The target is a bacterial N-acetyltransferase, and the binder is a nanobody. The site spans several of the target's strands, a helical stretch and the C-terminal tail. Computation supplies every structure here and every verdict on binding; nothing has been measured.

Target sequence: MSSDEITITNNPEKGRYETTVDGKLALLEYRDAGGQRYYTHTEVPPALEGRGIGSRLACAALDEAQAQQLSIVPLCPFVRSYIDRHPEYKPLVKF

Starting nanobody: QVQLVESGGGLVQAGGSLRLSCTASGRTSDIKIMAWFRQAPGKERDRVSAIFDGGTLTWYHDSVKGRFTISRDNAKNTVYLQMNSLKPEDTAVYYCAALAVLDLRRLRLEEYWGQGTQVTVSS

Backbone model:
């Protein structure tokens, strides 16, 4: 999944999956409410674009949601697009 | 703030088709999800299908996959549920719902519901 250069971690205190590459922070924010996880924002600094970092963040977040059988609401357009291309995560989506 | 009006319900024989419509009005720009729910007699309201803004991500309850299709006409602020191969167990009041996001950072959400439209599927 992740390359040797990239480690994705879940920071539950800030409600986000994150990685730092070349000193720059990329993130995928979430909020837990009502038994559901809402994915609200994905941000990859322009200098890191084109390296698949956003997809790795989405993959880490969704793999964890699947492993924990979480119900998810992808309000973030990036995560929605990722799920459309990876339909194995669709059963987790609850509105 | 947001009003939802359903239409298209009715009586249909098993194996038939019906198309439900839900038109949203008011502050529709905040709506991120539109969905169909149904409530059969004596049962709790259950999720049927949903469509996210942008129109590409959809969700279907397993009991309706392959038979029902949700779609959206952004120009008309209208969401459709095409229901094919209807079965008596699809009999229910069908409700349109919308989830509006008022503040993503604080996760301030509002739910809006229509009044429902009856779908009856006879043998």
């Amino acid at each position: 999944m992740s390359s040797d250069e990239i480690t994705i971690t879940n920071n539950p205190e800030k409600g986000r999956y994150e990685t730092t590459v070349d000193g720059k922070l990329a993130l995928l924010e979430y909020r837990d409410a009502g038994g559901q996880r809402y994915y609200t924002h994905t941000e990859v600094p322009p200098a890191l674009e084109g390296r698949g970092i956003g997809s790795r963040l989405a993959c880490a977040a969704l793999d964890e949601a699947q492993a924990q059988q979480l119900s998810i609401v992808p309000l973030c357009p990036f995560v929605r697009s990722y799920i459309d291309r990876h339909p194995e995560y669709k059963p987790l989506v609850k509105f | 703030q947001v009003q939802l009006v359903e239409s298209g319900g009715g009586l249909v024989q098993a194996g038939g088709s019906l198309r439900l419509s839900c038109t949203a009005s008011g502050r529709t720009s905040d709506i991120k999800i539109m969905a169909w729910f149904r409530q059969a007699p004596g049962k709790e309201r259950d999720r049927v299908s949903a469509i996210f803004d942008g129109g590409t991500l959809t969700w279907y309850h397993d009991s309706v996959k392959g038979r029902f299709t949700i779609s959206r006409d952004n120009a008309k602020n209208t969401v459709y549920l095409q229901m094919n191969s209807l079965k008596p167990e699809d009999t229910a009041v069908y409700y349109c719902a919308a989830l509006a996001v008022l503040d993503l950072r604080r996760l301030r959400l509002e739910e809006y519901w229509g009044q429902g439209t009856q779908v009856t599927v006879s043998s």

Numbering is sequential along each chain, not by an antibody scheme. Mutations are always in the nanobody, and the residues they touch belong to the target. Each round alters the reference, the best design so far, which changes only when a variant beats it.

Consider I33D, in CDR1, where the isoleucine rests against the target's Phe95. Does it raise, lower or preserve binding? It lowers predicted binding sharply, and the variant cannot be placed on the target with any confidence. A carboxylate probably pays heavily for giving up water beside an aromatic ring.

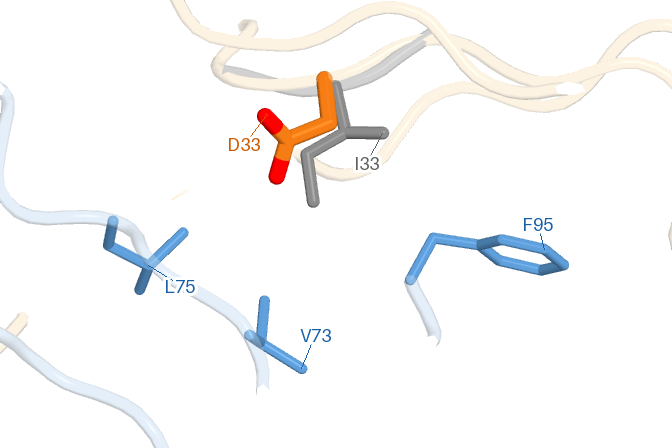
I33D laid onto the earlier pose near Val73, Leu75 and Phe95, with the old side chain gray, the new one orange and target residues blue. Here and below, any dashes link polar atoms that lie close in one sampled model; some don't hold up in repeat predictions, and the text doesn't count them.

Next door, Lys32 grazes the target's Leu75. Where does K32R stand relative to the reference? Level with it, by prediction. Arginine lies more fully against Leu75, and the binder's Thr56 gains a hydrogen bond to the target's Asp84, but exchanging one long cation for another apparently matters little.

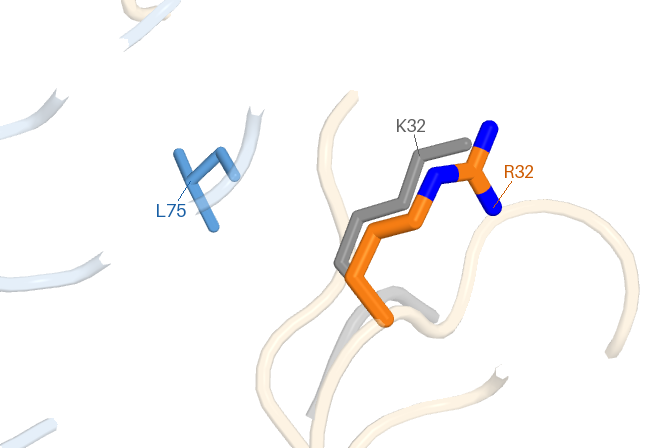
K32R beside the target's Leu75.

Leu57 in CDR2 leans on the target's Arg80 and Lys90, while Arg106 in CDR3 just reaches Arg31. Does L57D/R106Q reduce binding? No, predicted binding holds. Gln106 has no lasting contact, and Asp57 forms a salt bridge with Arg80 but also sits near Asp84. Attraction and repulsion may roughly cancel.

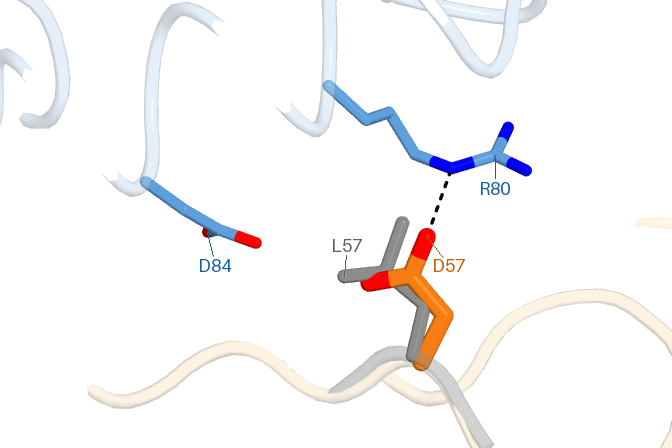
L57D with the target's Arg80 and Asp84, the old binder laid onto the new pose.

In CDR3, Val101 touches the target's Leu75 and Leu109 touches Tyr38. How would you characterise the effect of V101P/L109Y? Neutral: modelled binding is essentially unaltered. Pro101 lets go of Leu75, and Tyr109 leaves Tyr38 to take over that contact, so one nonpolar partner may simply replace another.

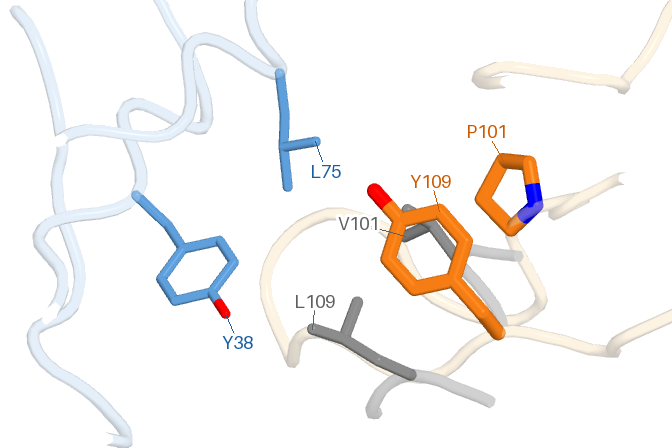
V101P/L109Y with the target's Tyr38 and Leu75.

Trp59 in CDR2 lies against the target's Phe95. Would W59H be expected to raise or lower binding? Neither, most likely. The smaller histidine only brushes Lys90 and Val93. Around Phe95, the binder's Leu99 makes contact as its Ala50 loses it, which may help cover for the missing indole.

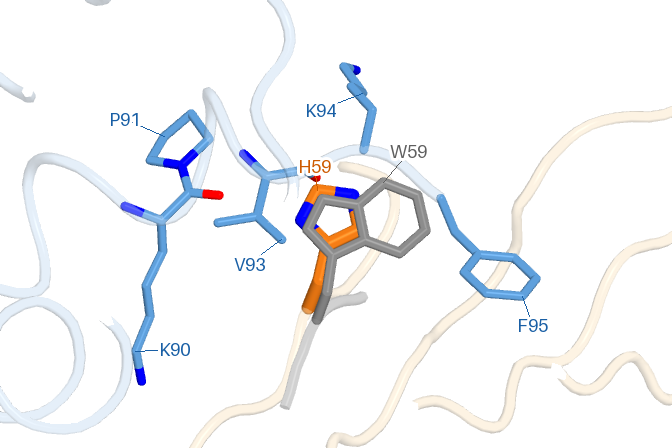
W59H near the target's Lys90, Val93, Lys94 and Phe95.

Lys32 skims the target's Leu75, and Leu102 in CDR3 has no regular partner. Is binding preserved, improved or reduced following K32V/L102I? Greatly improved, in the prediction, and this variant becomes the reference. Val32 still only skims Leu75, and Ile102 stays clear. Elsewhere, the binder's Ile33 reaches Leu75, Asp53 gains a backbone hydrogen bond with Arg80, and Thr56 bonds to Asp84, while Val101 and Leu109 lose their contacts. Both bonds have appeared before without benefit, so the contacts explain little. Beta-branched side chains may steady the loops, but neither mutation can be credited alone.

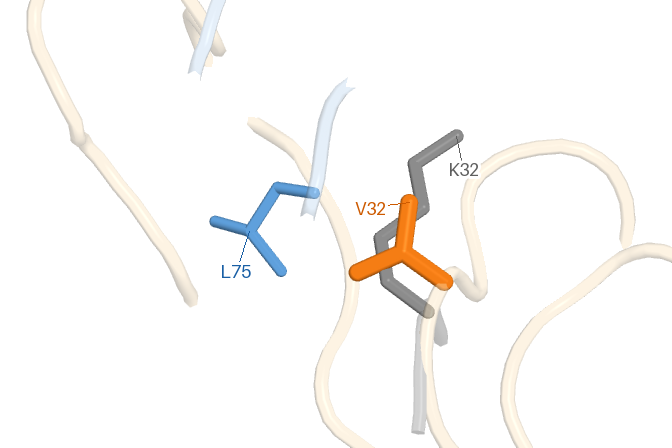
K32V beside the target's Leu75.

Leu57 now meets the target's Pro74, Lys90 and Val93, and Leu104 in CDR3 covers Thr40 and Leu75. What does L57N/L104Q do to binding? Predicted binding falls steeply, and no reliable pose emerges. Both mutations put amides on largely nonpolar surface. Since position 57 tolerated aspartate earlier, suspicion falls more on 104, though this pair cannot settle it.

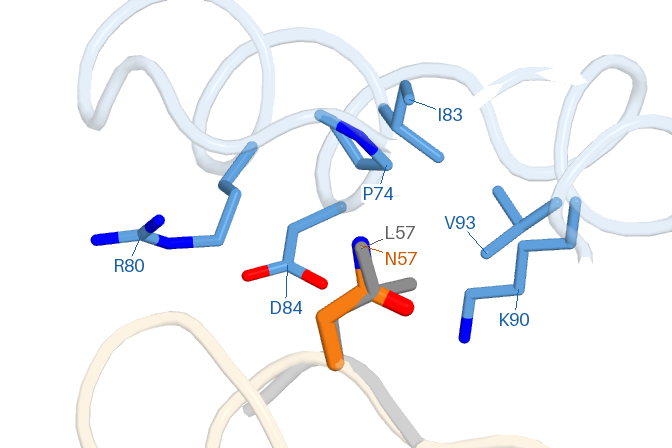
L57N laid onto the earlier pose, near the target's Pro74, Arg80, Lys90 and Val93.

Phe52 in CDR2 nestles among the target's Val73, Pro74, Arg80 and Val93. In CDR3, Leu104 covers Thr40 and Leu75, while Arg105 pairs with Glu29, lies against His41 and makes a backbone hydrogen bond with Arg31. Where does F52L/L104K/R105S stand? Far behind the reference, as computed, and the pose shifts. Leu52 keeps only Pro74 and Arg80, Lys104 hardly reaches Arg31, and Ser105 retains just the backbone bond. Lost nonpolar contact and the lost salt bridge could each contribute.

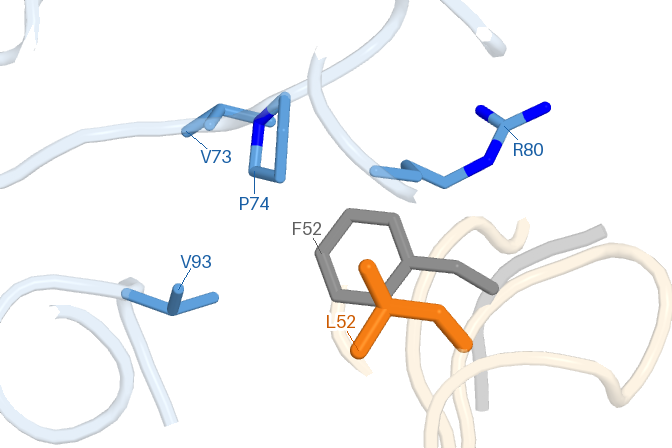
F52L with the target's Val73, Pro74, Arg80 and Val93.

Arg108 in CDR3 makes no consistent contact with the target. Does R108L reduce binding? No, it increases predicted binding, and the leucine is carried forward. It makes no contact either, so the interface offers no explanation. An effect on loop shape or overall charge is possible.

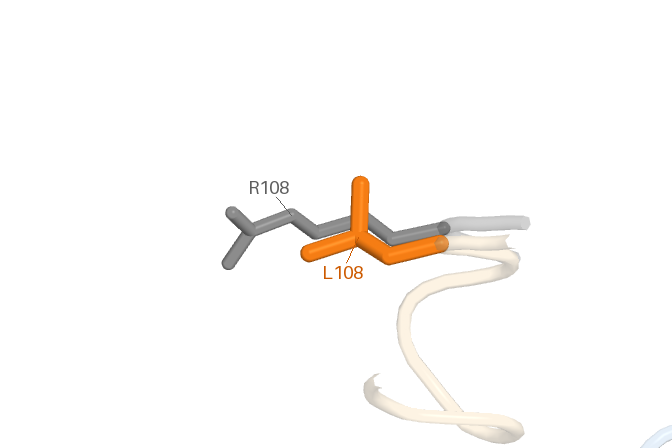
R108L, with no target residue close enough to be drawn.

Leu107 in CDR3 sits against the target's Arg31 and Tyr38. What is the effect of L107M? Neutral, according to the model, so leucine stays. Methionine keeps both partners and extends to Thr40. Either flexible, nonpolar side chain seems to suit this strand surface.

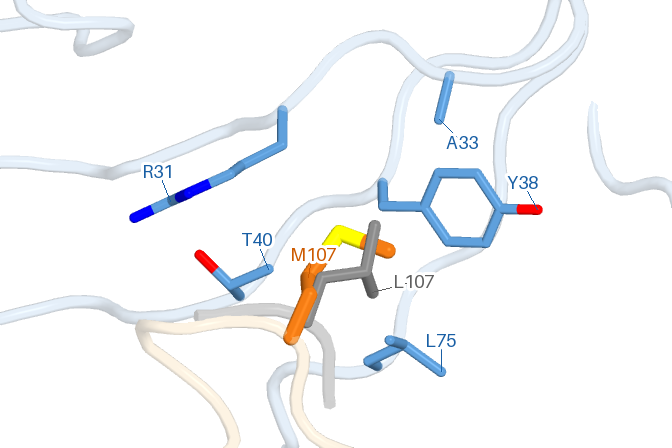
L107M with the target's Arg31, Tyr38, Thr40 and Leu75.

Val32 lightly touches the target's Leu75, as Leu99 in CDR3 does Phe95. Would V32E/L99M be expected to raise or lower binding? Lower it, most likely, and by a lot. Glu32 gains a salt bridge with Arg80, but Met99 loses its hold on Phe95, and the binder's Trp59 parts from Lys94. A charge beside Leu75 may cost more than the bridge repays, although the methionine could also be responsible.

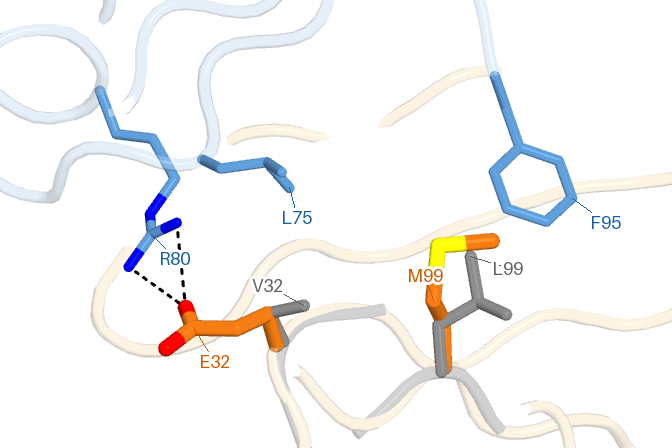
V32E/L99M with the target's Leu75, Arg80 and Phe95.

Thr56 in CDR2 hydrogen-bonds to the target's Asp84, and Leu107 rests on Arg31 and Tyr38. Is binding preserved, improved or reduced following T56V/L107P? Much reduced, by prediction. Val56 still touches Asp84 but has no hydroxyl to offer it. Pro107 keeps both neighbours, yet its ring restricts the backbone and may distort CDR3. Either change could account for the loss.

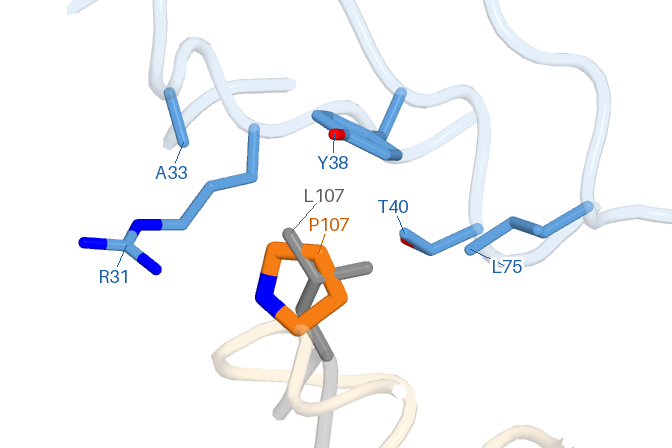
L107P near the target's Arg31, Tyr38, Thr40 and Leu75.

Consider T56K/R105K, where the threonine bonds to the target's Asp84 and the arginine engages Glu29 and His41. Does binding rise, fall or hold? It is predicted to fall. Lys56 scarcely meets Asp84, and Lys105 has only a backbone hydrogen bond with Arg31. Neither forms a salt bridge, which suggests that a complementary charge also needs the right geometry.

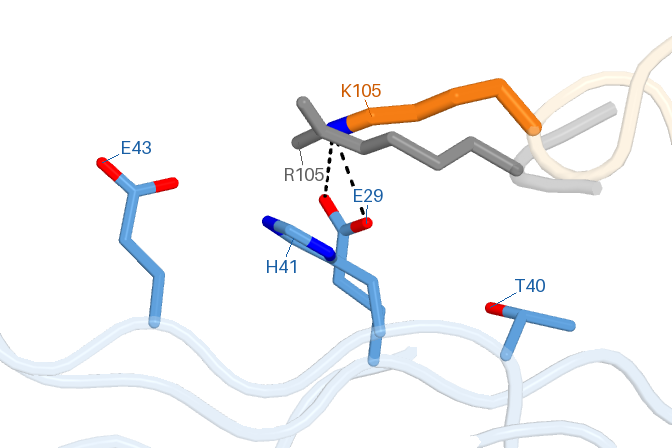
R105K near the target's Glu29, Thr40, His41 and Glu43.

Ala35, at the end of CDR1, touches the target's Phe95. Where does A35I stand relative to the reference? About level in the calculation. Isoleucine keeps the contact, but the binder's framework residue Phe37 loses its own. The added bulk seems merely to redistribute the packing around the ring.

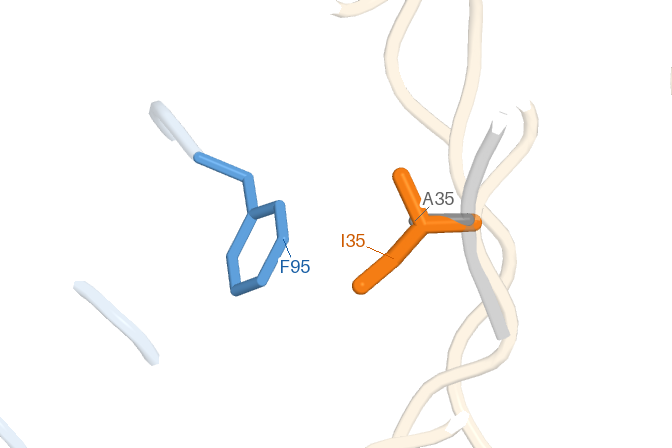
A35I beside the target's Phe95.

Thr56 holds the target's Asp84, Leu57 meets Pro74, Lys90 and Val93, and Arg105 engages Glu29 and His41. Does T56K/L57M/R105N reduce binding? Yes, predicted binding drops severely. Lys56 makes only glancing contact with Asp84, Met57 settles against Arg80, Ile83 and Val93, and Asn105 has just a backbone bond with Arg31. Losing polar links in two loops is a plausible cause, though the methionine's share is unknown.

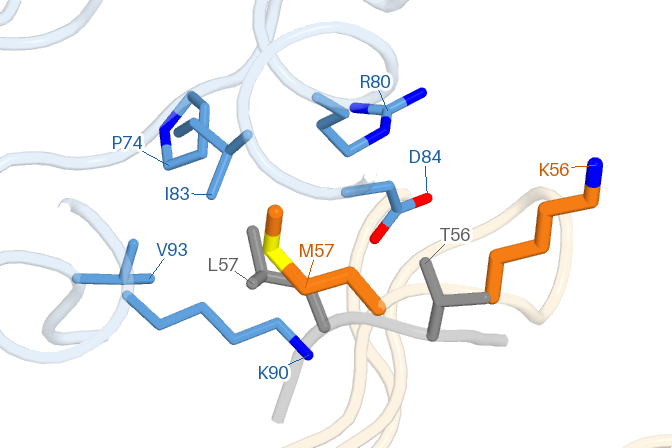
T56K/L57M among the target's Pro74, Arg80, Ile83, Asp84, Lys90 and Val93.

How would you characterise R105K alone, replacing the arginine that pairs with the target's Glu29 and lies against His41? Unfavourable: computed binding suffers. Lysine loses both contacts and only brushes Arg31. The charge is unchanged, so arginine's reach and flat guanidinium group probably matter. This mutation could by itself explain the earlier decline with T56K/R105K.

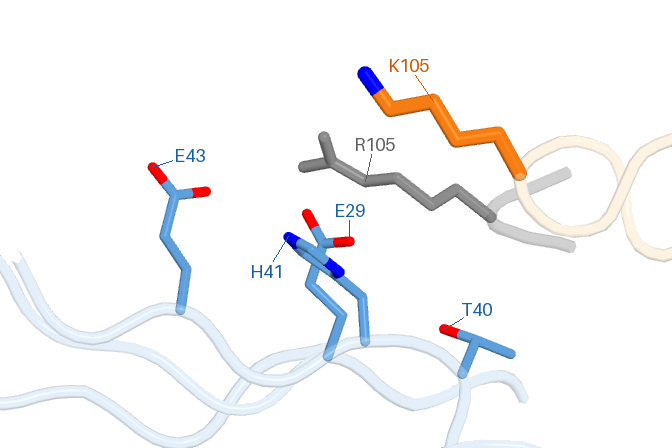
R105K with the target's Glu29, Thr40, His41 and Glu43.

Gly54 in CDR2 has no steady partner, Arg106 makes a backbone hydrogen bond with the target's Arg31, and Leu107 touches Arg31 and Tyr38. Would G54P/R106E/L107M be expected to raise or lower binding? Raise it, most likely, and all three mutations join the reference. Glu106 keeps the backbone bond and adds a salt bridge with Arg31, Met107 also reaches Thr40 and Leu75, and the binder's Arg105 gains a bridge to Glu43. Pro54 stays off the target. Because L107M alone was neutral, the charge reversal is an appealing explanation, but proline may also help by stiffening CDR2.

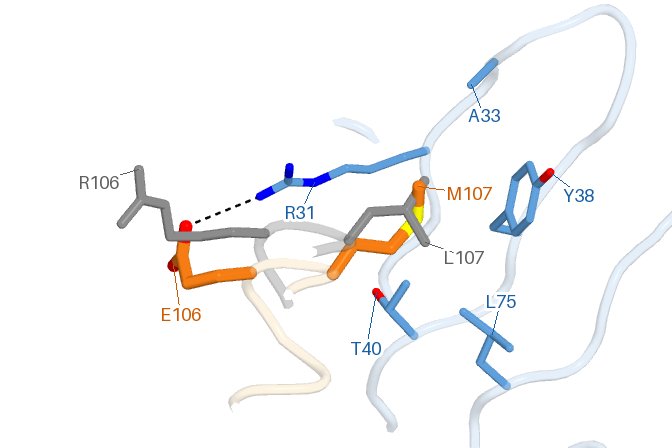
R106E/L107M with the target's Arg31, Tyr38, Thr40 and Leu75.

Phe52 sits among the target's Val73, Pro74, Arg80 and Val93. Is binding preserved, improved or reduced following F52Y? Strongly reduced, in the model. Tyrosine hydrogen-bonds to the backbone of Lys94 and touches Phe95, but loses Val73, while the binder's Ile33, Ala35 and Phe37 all lose Phe95. The hydroxyl appears to buy one bond by pulling the target's tail from its hydrophobic seat.

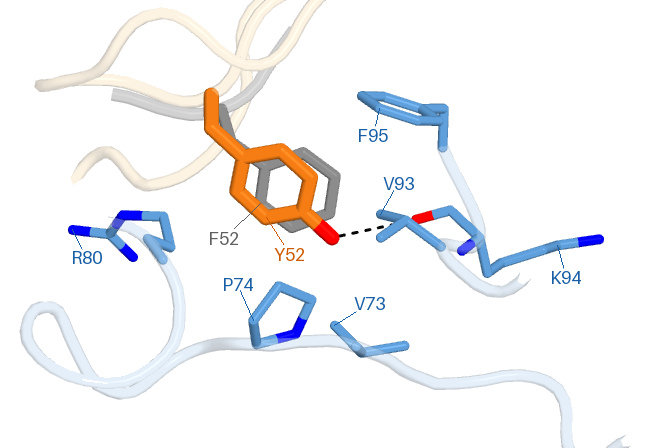
F52Y with the target's Val73, Pro74, Arg80, Val93, Lys94 and Phe95.

Trp59 lies against the target's Lys94 and Phe95, and Leu109 grazes Leu75. Does W59L/L109I raise, lower or preserve binding? It lowers predicted binding. Leu59 contacts Lys90 and Val93 instead, Ile109 meets Tyr38, and the binder's Asp53 loses its backbone bond with Arg80. Histidine at 59 also left Phe95, without penalty, so that loss is an incomplete explanation. A ring may be preferred here, or the isoleucine may be costly.

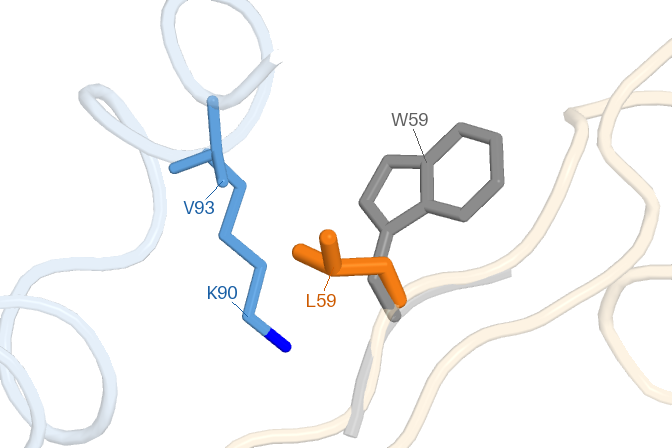
W59L near the target's Lys90 and Val93, the old binder laid onto the new pose.

The best design overall carries K32V/G54P/L102I/R106E/L107M/R108L. It is predicted to bind far better than the start, and its interface is modelled with confidence.

Final nanobody: QVQLVESGGGLVQAGGSLRLSCTASGRTSDIVIMAWFRQAPGKERDRVSAIFDPGTLTWYHDSVKGRFTISRDNAKNTVYLQMNSLKPEDTAVYYCAALAVIDLREMLLEEYWGQGTQVTVSS

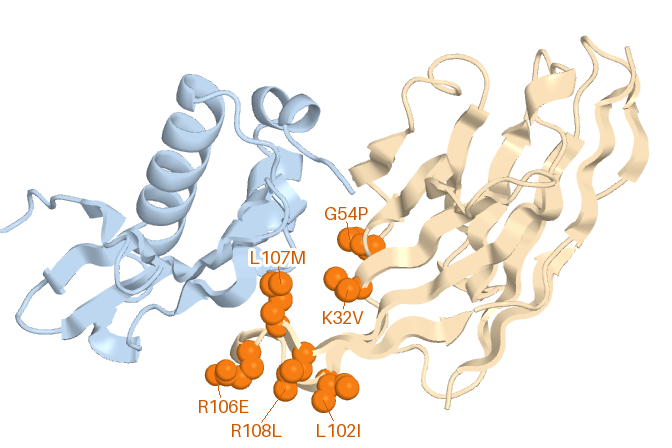
The final complex, with the target pale blue, the binder pale orange and the side chains that differ from the start as orange spheres.

So what does this target want? The predictions favour a nonpolar cradle for its terminal Phe95, built from the binder's Ile33, Ala35, Phe37, Ala50 and Trp59, with Arg47 bonding to the Phe95 backbone. Beside that, they favour phenylalanine at 52, with Asp53 facing the target's Arg80 and Thr56 facing Asp84. Along the strands, they favour nonpolar side chains at 104 and 107 over the target's Tyr38, Thr40 and Leu75, arginine at 105 for Glu29 and Glu43, and probably an acid at 106 for Arg31. Val32, Pro54, Ile102 and Leu108 are worth keeping despite little or no contact, though only Leu108 shows its benefit alone.

The clearest things to avoid are aspartate at 33, tyrosine at 52 and lysine at 105. An acid at 32, polar residues at 104, proline at 107 and loss of the hydroxyl at 56 are suspect, but appear only alongside other mutations. In these models, a new salt bridge or hydrogen bond is no guarantee of better binding, especially when it disturbs the packing around it.